# Reading the interface between a minibinder and a Frateuria cupin

The starting design is an 89-residue helical minibinder that lays its second helix across loops of a cupin domain-containing protein from Frateuria sp., with its first helix alongside.

Target sequence: MNTAEAVIVDLPALARGLPAWQSHLLGQIGSARLKLLRMDEAPYVEETHDVSEALLVLDGALRLRIGGALRVAGAGQLCLVPAGVPHAVEEGSTGTLLIMDT

Starting design: HETFNEIAFRELPRAVDTVRRILEGRGQPDRAQQTVERIQSEYSQHYKAYKAYERALAEGRPGEAERELEIAIVHFLAVLAIALEVVLQ

The binder's second helix meets the target around Ala20 to Ser23 and Asp40 to Val45, and also reaches Arg33 and Glu91. Its first helix lies against the target's Val45 and Glu47. All structures and effects on binding here are computed from a model's view of the interface, and none is measured.

Each design mutates the binder and is compared with the best design so far, initially the starting one.

## Design 1

What follows from Arg20 to Tyr with Val36 to Met? Arg20, in the first helix, forms a salt bridge with the target's Glu47, while Val36, in the second, grazes Tyr44 and Glu47.

The design comes out far behind in the prediction. Met36 rests against the target's Tyr44, but Tyr20 finds no lasting partner. The lost charge pair or the added bulk could be responsible.

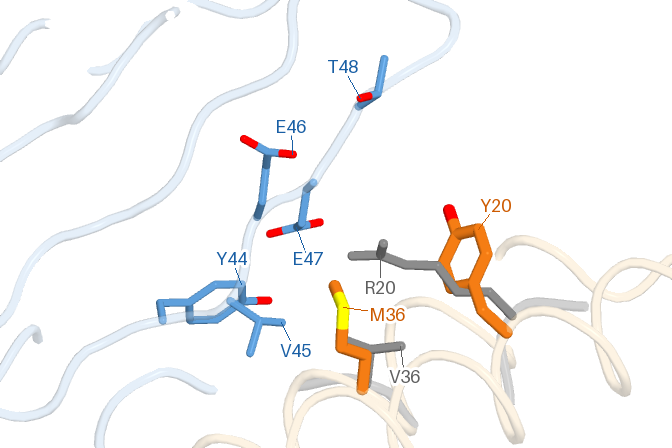
Val36 to Met and Arg20 to Tyr near the target's Tyr44 to Thr48, with old side chains gray, new ones orange and target residues blue. Dashes in these pictures mark polar contacts in a single prediction; the text goes by what most predictions agree on, which may be fewer bonds.

## Design 2

How does Arg20 to His fare with Gln40 to Ile? Arg20 pairs with the target's Glu47. Gln40, in the second helix, hydrogen bonds to the target's backbone at Pro43 and Val45 and lies against Tyr44 and Val45.

Binding is predicted to be much weaker, and the model cannot place the binder reliably. Isoleucine's side chain cannot form hydrogen bonds, a plausible cost, though His20 may contribute.

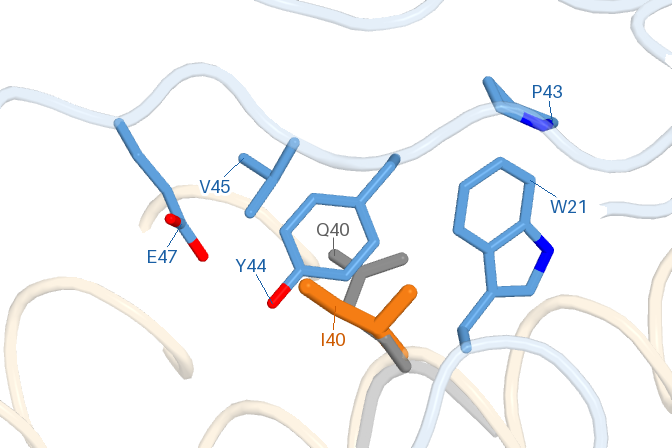
Gln40 to Ile, overlaid on the earlier pose, near the target's Pro43, Tyr44 and Val45.

## Design 3

What about Pro13 to Tyr with Glu37 to Val? Pro13, in the first helix, touches the target's Val45. Glu37, in the second, lies against Gln22 and Ser23 and hydrogen bonds to Ser23's side chain and backbone.

The predicted effect is strongly negative. Tyr13 keeps the Val45 contact, and both it and Arg20 bond to the target's Glu46 backbone. Val37 retains only Gln22, however, and the binder's Asp30 and Ser41 lose contacts too. Giving up the Ser23 bonds may loosen this end of the interface.

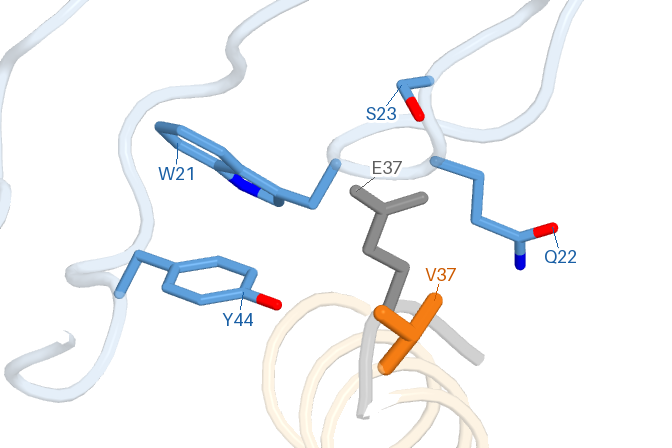
Glu37 to Val beside the target's Trp21, Gln22, Ser23 and Tyr44.

## Design 4

What happens with Gln40 to Asn and Ile82 to Val? Gln40 bonds to the target's Pro43 and Val45 backbone, whereas Ile82, in the third helix, has no regular target contact.

The prediction is about level, so the starting design stays. Asn40 keeps the Val45 bond and the Tyr44 contact, and Val82 remains off the interface. The shorter amide seems able to do much of glutamine's job.

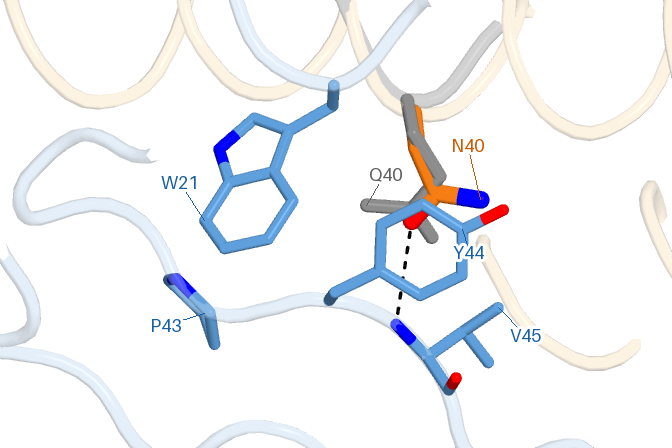
Gln40 to Asn near the target's Pro43, Tyr44 and Val45.

## Design 5

How do Glu37 to Asp and Tyr47 to Trp affect the prediction? Glu37 bonds to the target's Ser23. Tyr47, further along the second helix, covers the target's Glu41, Ala42, Pro43 and Glu91 and hydrogen bonds to Glu91.

This design is far less likely to bind, by the model, and its placement is uncertain. Aspartate may be too short to reach Ser23, and tryptophan may be too broad for tyrosine's site.

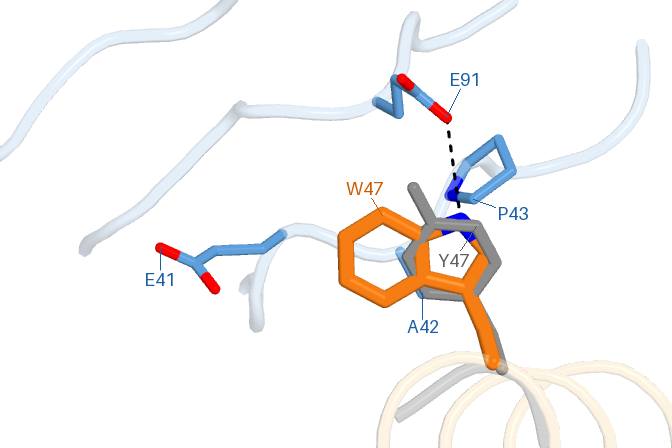
Tyr47 to Trp beside the target's Glu41, Ala42, Pro43 and Glu91.

## Design 6

What comes of Arg38 to Gln with Ser41 to Arg, both in the second helix? The binder's Arg38 only brushes the target's Gln22. Ser41 sits against Gln22 and hydrogen bonds to it and to the Ala20 backbone.

It falls far behind in the prediction. Gln38 has no lasting contact. Arg41 lies along the target's Ala20, Trp21 and Gln22 and still bonds to Gln22, but the Ala20 bond is gone. This spot may suit a small side chain better.

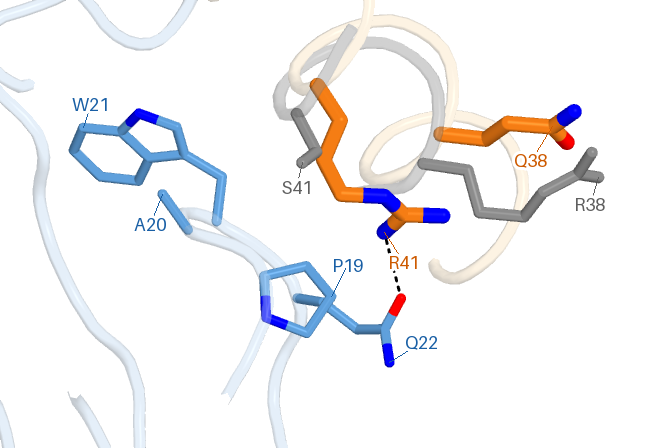
Ser41 to Arg and Arg38 to Gln near the target's Pro19 to Gln22.

## Design 7

What if Asp30 goes to Asn and Glu37 to Gln? Asp30, early in the second helix, forms a salt bridge with the target's Arg33, and Glu37 bonds to Ser23.

Predicted binding is about the same, and neither mutation is kept. Asn30 only skims the target's Arg33, while Gln37 preserves the Ser23 bonds. Reach and hydrogen bonding appear to matter more than charge at position 37, and the Arg33 bridge looks dispensable.

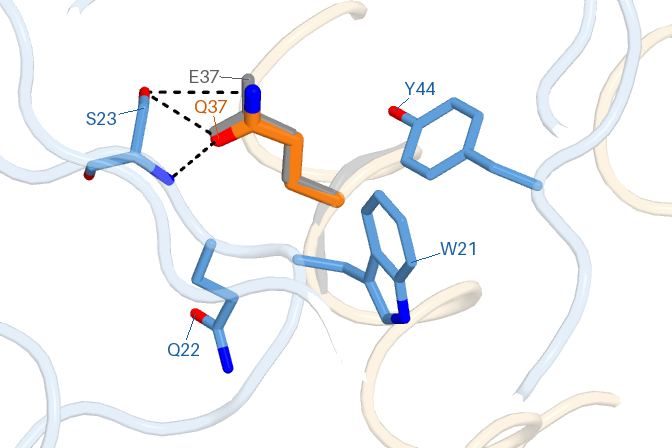
Glu37 to Gln beside the target's Trp21, Gln22, Ser23 and Tyr44.

## Design 8

Where do Glu37 to Ser and Gln40 to Val leave the design? The original residues hydrogen bond to separate target loops, Glu37 at Ser23 and Gln40 at Pro43 and Val45.

It is predicted to bind much more weakly, with no dependable arrangement of the complex. Serine probably falls short of its partner and valine has no polar group, so both attachments may be lost.

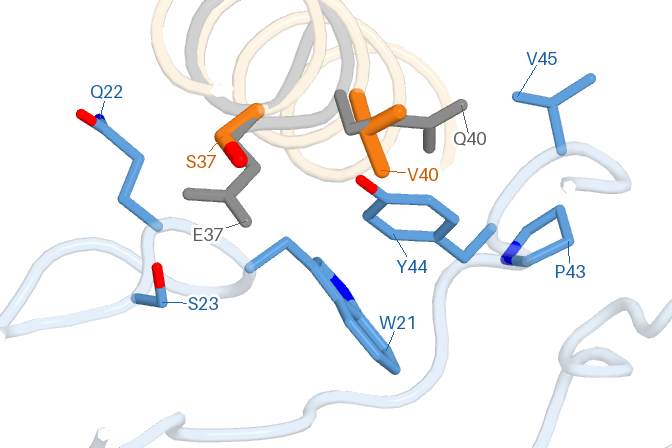
Glu37 to Ser and Gln40 to Val, overlaid on the earlier pose, near the target's Trp21 to Ser23 and Pro43 to Val45.

## Design 9

What is the effect of Val16 to Ala with Ser44 to Ala? Val16, in the first helix, rests on the target's Val45. Ser44, in the second, hydrogen bonds to Asp40.

The predicted effect is large and negative, and the model is unsure where the binder sits. The mutations trim a hydrophobic contact and remove a hydroxyl, and either loss could explain the result.

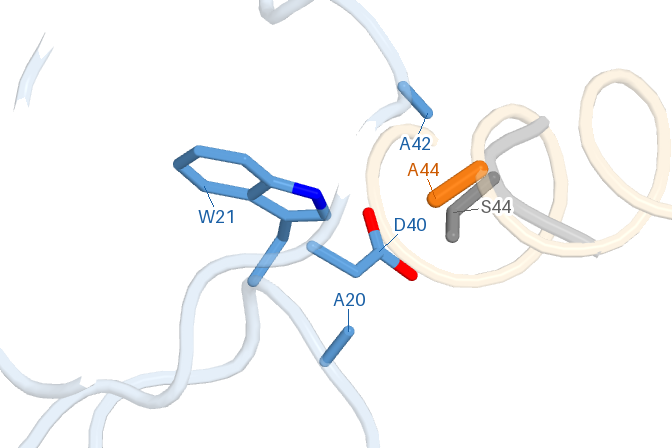
Ser44 to Ala, overlaid on the earlier pose, near the target's Ala20, Trp21, Asp40 and Ala42.

## Design 10

How does Glu24 to Arg do alongside Gln40 to Asn? Glu24, in the first helix, has no regular target contact, and Gln40 bonds to the target's Pro43 and Val45 backbone.

This design comes out ahead in the prediction and becomes the best design so far. Asn40 holds those backbone bonds, Arg24 grazes the target's Thr48, and Arg20 trades its Glu47 salt bridge for a bond to the Glu46 backbone. Since Asn40 brought no gain in design 4, the charge reversal near the target's acidic loop may help, although Arg24's faint contact explains little.

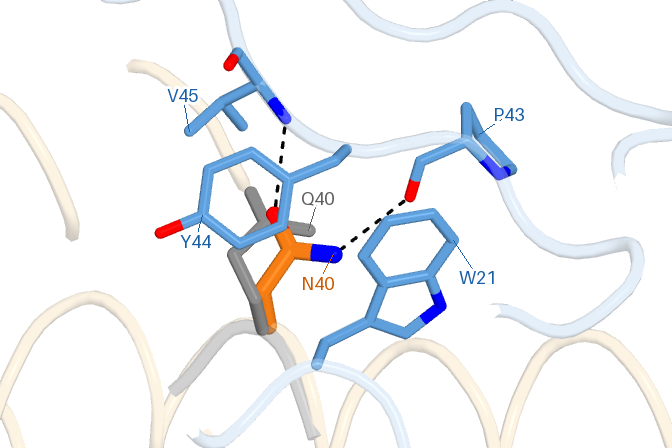
Gln40 to Asn beside the target's Trp21, Pro43, Tyr44 and Val45.

## Design 11

With Arg24 and Asn40 carried forward, what do Arg24 to Leu and Asn40 to Asp do? Arg24 brushes the target's Thr48, and Asn40 bonds to the Pro43 and Val45 backbone.

Binding becomes much less likely, by the model, which finds no reliable placement. Aspartate matches asparagine in size but cannot donate a hydrogen bond to a backbone carbonyl, and it adds negative charge near an acidic surface. Leu24 may share the blame.

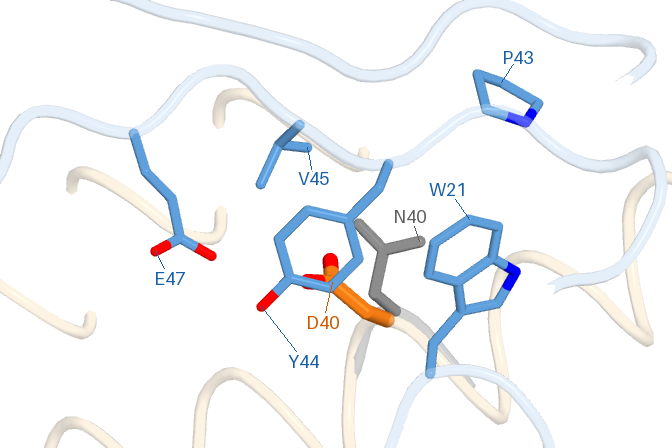
Asn40 to Asp, overlaid on the earlier pose, near the target's Pro43, Tyr44, Val45 and Glu47.

## Design 12

What results from Asn40 to Leu with Tyr47 to His? Asn40 bonds to the target's backbone, while Tyr47 spans Glu41 to Pro43 and bonds to Glu91.

The design trails by a wide margin in the prediction, and its position is unresolved. Leucine cannot replace the amide's bonds, and histidine's smaller ring probably covers less of the loop.

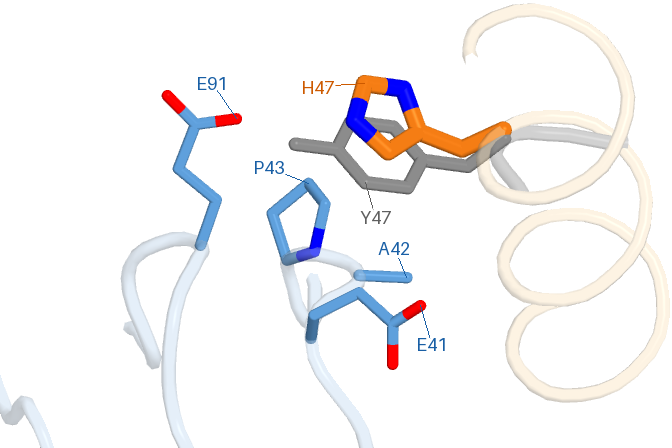
Tyr47 to His, overlaid on the earlier pose, near the target's Glu41 to Pro43 and Glu91.

## Design 13

How does the model treat Arg20 to Thr with Tyr47 to Val? Arg20 now bonds to the target's Glu46 backbone, and Tyr47 lies over Glu41 to Pro43 and Glu91.

It predicts much weaker binding and cannot settle on a pose. Valine lacks tyrosine's broad face and hydroxyl, and both replacements are beta-branched, which tends to disfavor helices.

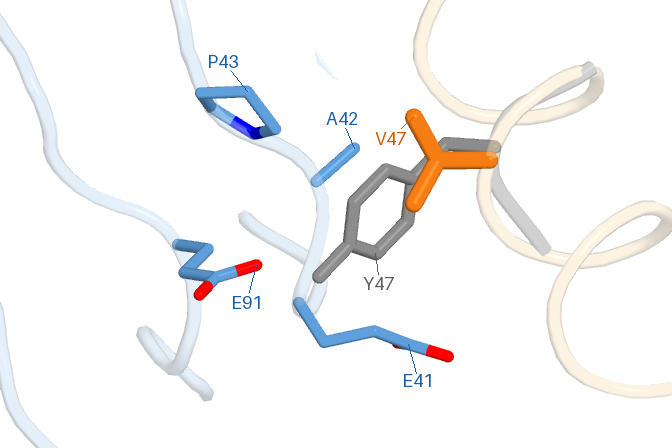
Tyr47 to Val, overlaid on the earlier pose, near the target's Glu41 to Pro43 and Glu91.

## Design 14

What about Glu37 to Arg with Lys48 to Arg? Glu37 bonds to the target's Ser23. Lys48, in the second helix, touches Asp40 and Glu41 and forms a salt bridge with Asp40.

The predicted effect is sharply negative, leaving the binder's placement in doubt. Arg48 preserves the charge, so suspicion falls more on Arg37, which cannot accept hydrogen bonds as glutamate and glutamine can. Neither is tested alone.

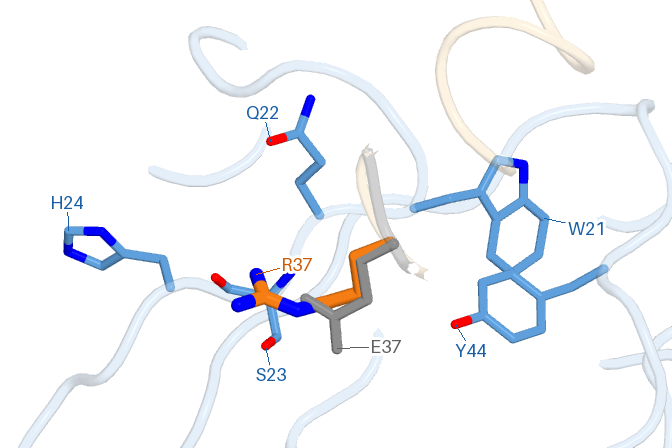
Glu37 to Arg, overlaid on the earlier pose, near the target's Trp21 to His24 and Tyr44.

## Design 15

What follows from Ser41 to His with Tyr47 to Arg? Ser41 bonds to the target's Ala20 and Gln22, and Tyr47 covers Glu41 to Pro43 and Glu91.

The design lands far behind in the prediction, without a trustworthy pose. Histidine may crowd serine's site. Arginine could pair with the target's glutamates, but may not replace the ring's fit against Pro43.

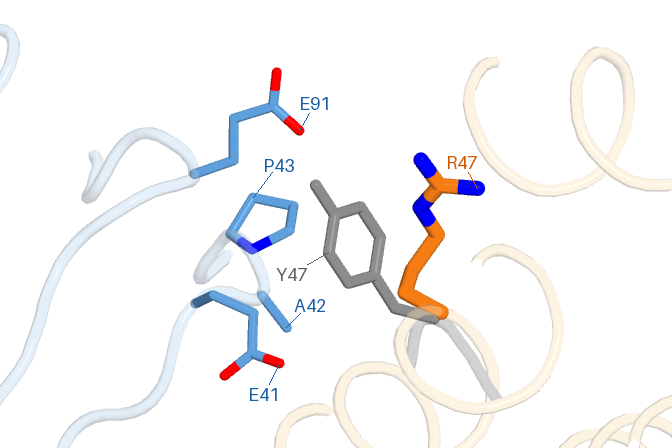
Tyr47 to Arg, overlaid on the earlier pose, near the target's Glu41 to Pro43 and Glu91.

## Design 16

What happens with Arg20 to Asn and Arg24 to Gln? Arg20 bonds to the target's Glu46 backbone, and Arg24 lightly touches Thr48.

Predicted binding is essentially unchanged, so design 10 stays. Neither new residue holds a target contact, and Asn40 exchanges its bond to the target's Pro43 for contact with Val45. Neither arginine seems essential here, so the earlier setbacks involving position 20 may owe more to the particular replacements or their accompanying mutations.

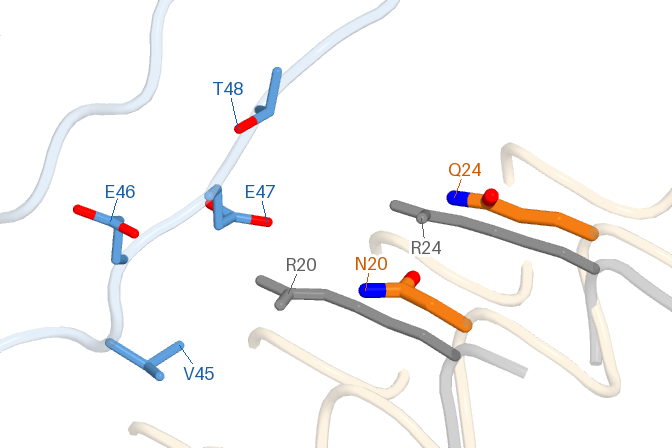
Arg20 to Asn and Arg24 to Gln near the target's Val45 to Thr48.

## Design 17

How do Phe4 to Leu and Arg38 to Lys fare? Phe4, in the first helix, has no regular target contact, and the binder's Arg38 grazes the target's Gln22.

The predicted effect is roughly neutral, and neither is kept. Leu4 stays off the interface and Lys38 still brushes Gln22, as might be expected of conservative mutations at peripheral positions.

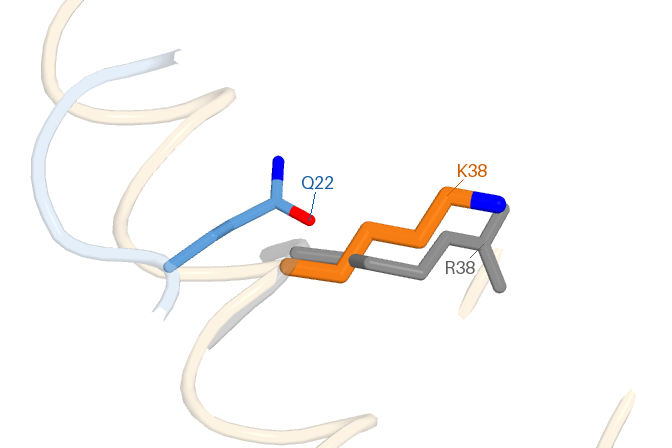
Arg38 to Lys beside the target's Gln22.

## Design 18

What comes of Arg38 to Phe with Lys48 to His? The binder's Arg38 skims the target's Gln22, while Lys48 touches Glu41 and forms a salt bridge with Asp40.

The design is predicted to bind more tightly and becomes the best design so far. His48 sits against the target's Asp40 and hydrogen bonds to its side chain and backbone. Phe38 only grazes Gln22, and the binder's Glu37 gains contact with Tyr44. The histidine's bonds offer a plausible reason, but its share cannot be separated from that of Phe38.

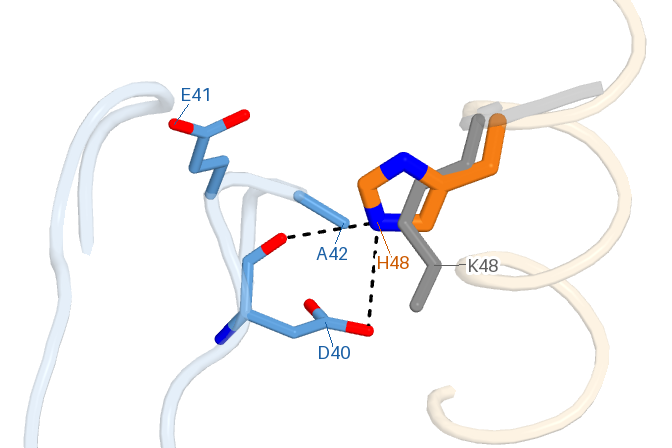
Lys48 to His beside the target's Asp40, Glu41 and Ala42.

## What this target wants from a binder

Design 18 is the best overall, carrying Glu24 to Arg, Arg38 to Phe, Gln40 to Asn and Lys48 to His. It comes out ahead of the starting design in the prediction, with a confidently modelled interface.

Final design: HETFNEIAFRELPRAVDTVRRILRGRGQPDRAQQTVEFINSEYSQHYHAYKAYERALAEGRPGEAERELEIAIVHFLAVLAIALEVVLQ

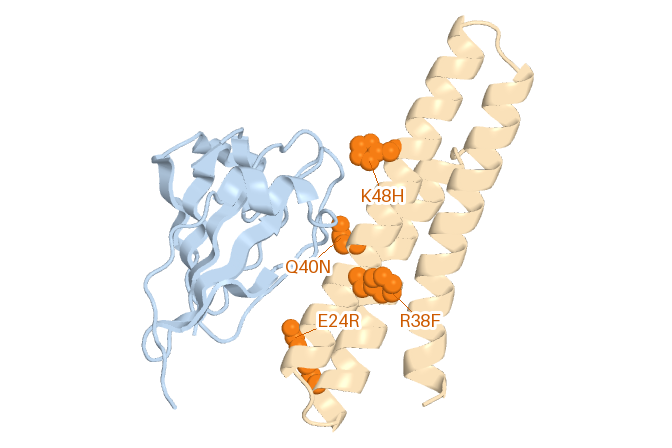
The whole final complex, with the target pale blue, the binder pale orange and side chains that differ from the start as orange spheres.

The predictions favor a second helix whose polar side chains fit the target's loops, including their exposed backbone. Binder position 37 suits glutamate or glutamine reaching the target's Ser23, and position 40 suits asparagine or glutamine bonding to the backbone at Pro43 and Val45. Small serines at 41 and 44 serve the target's Ala20, Gln22 and Asp40. Tyrosine at 47 covers the target's Glu41 to Pro43, and histidine at 48 engages Asp40. From the first helix, Phe9, Leu12 and Val16 add hydrophobic contact with the target's Pro43 and Val45, while the charges at binder positions 20, 24 and 30 appear replaceable.

Because the mutations come in pairs, the cautions are inferences. The predictions disfavor designs with short or basic residues at 37, hydrophobic or acidic ones at 40, bulky ones at 41, alanines at both 16 and 44, or any of the tested replacements for Tyr47.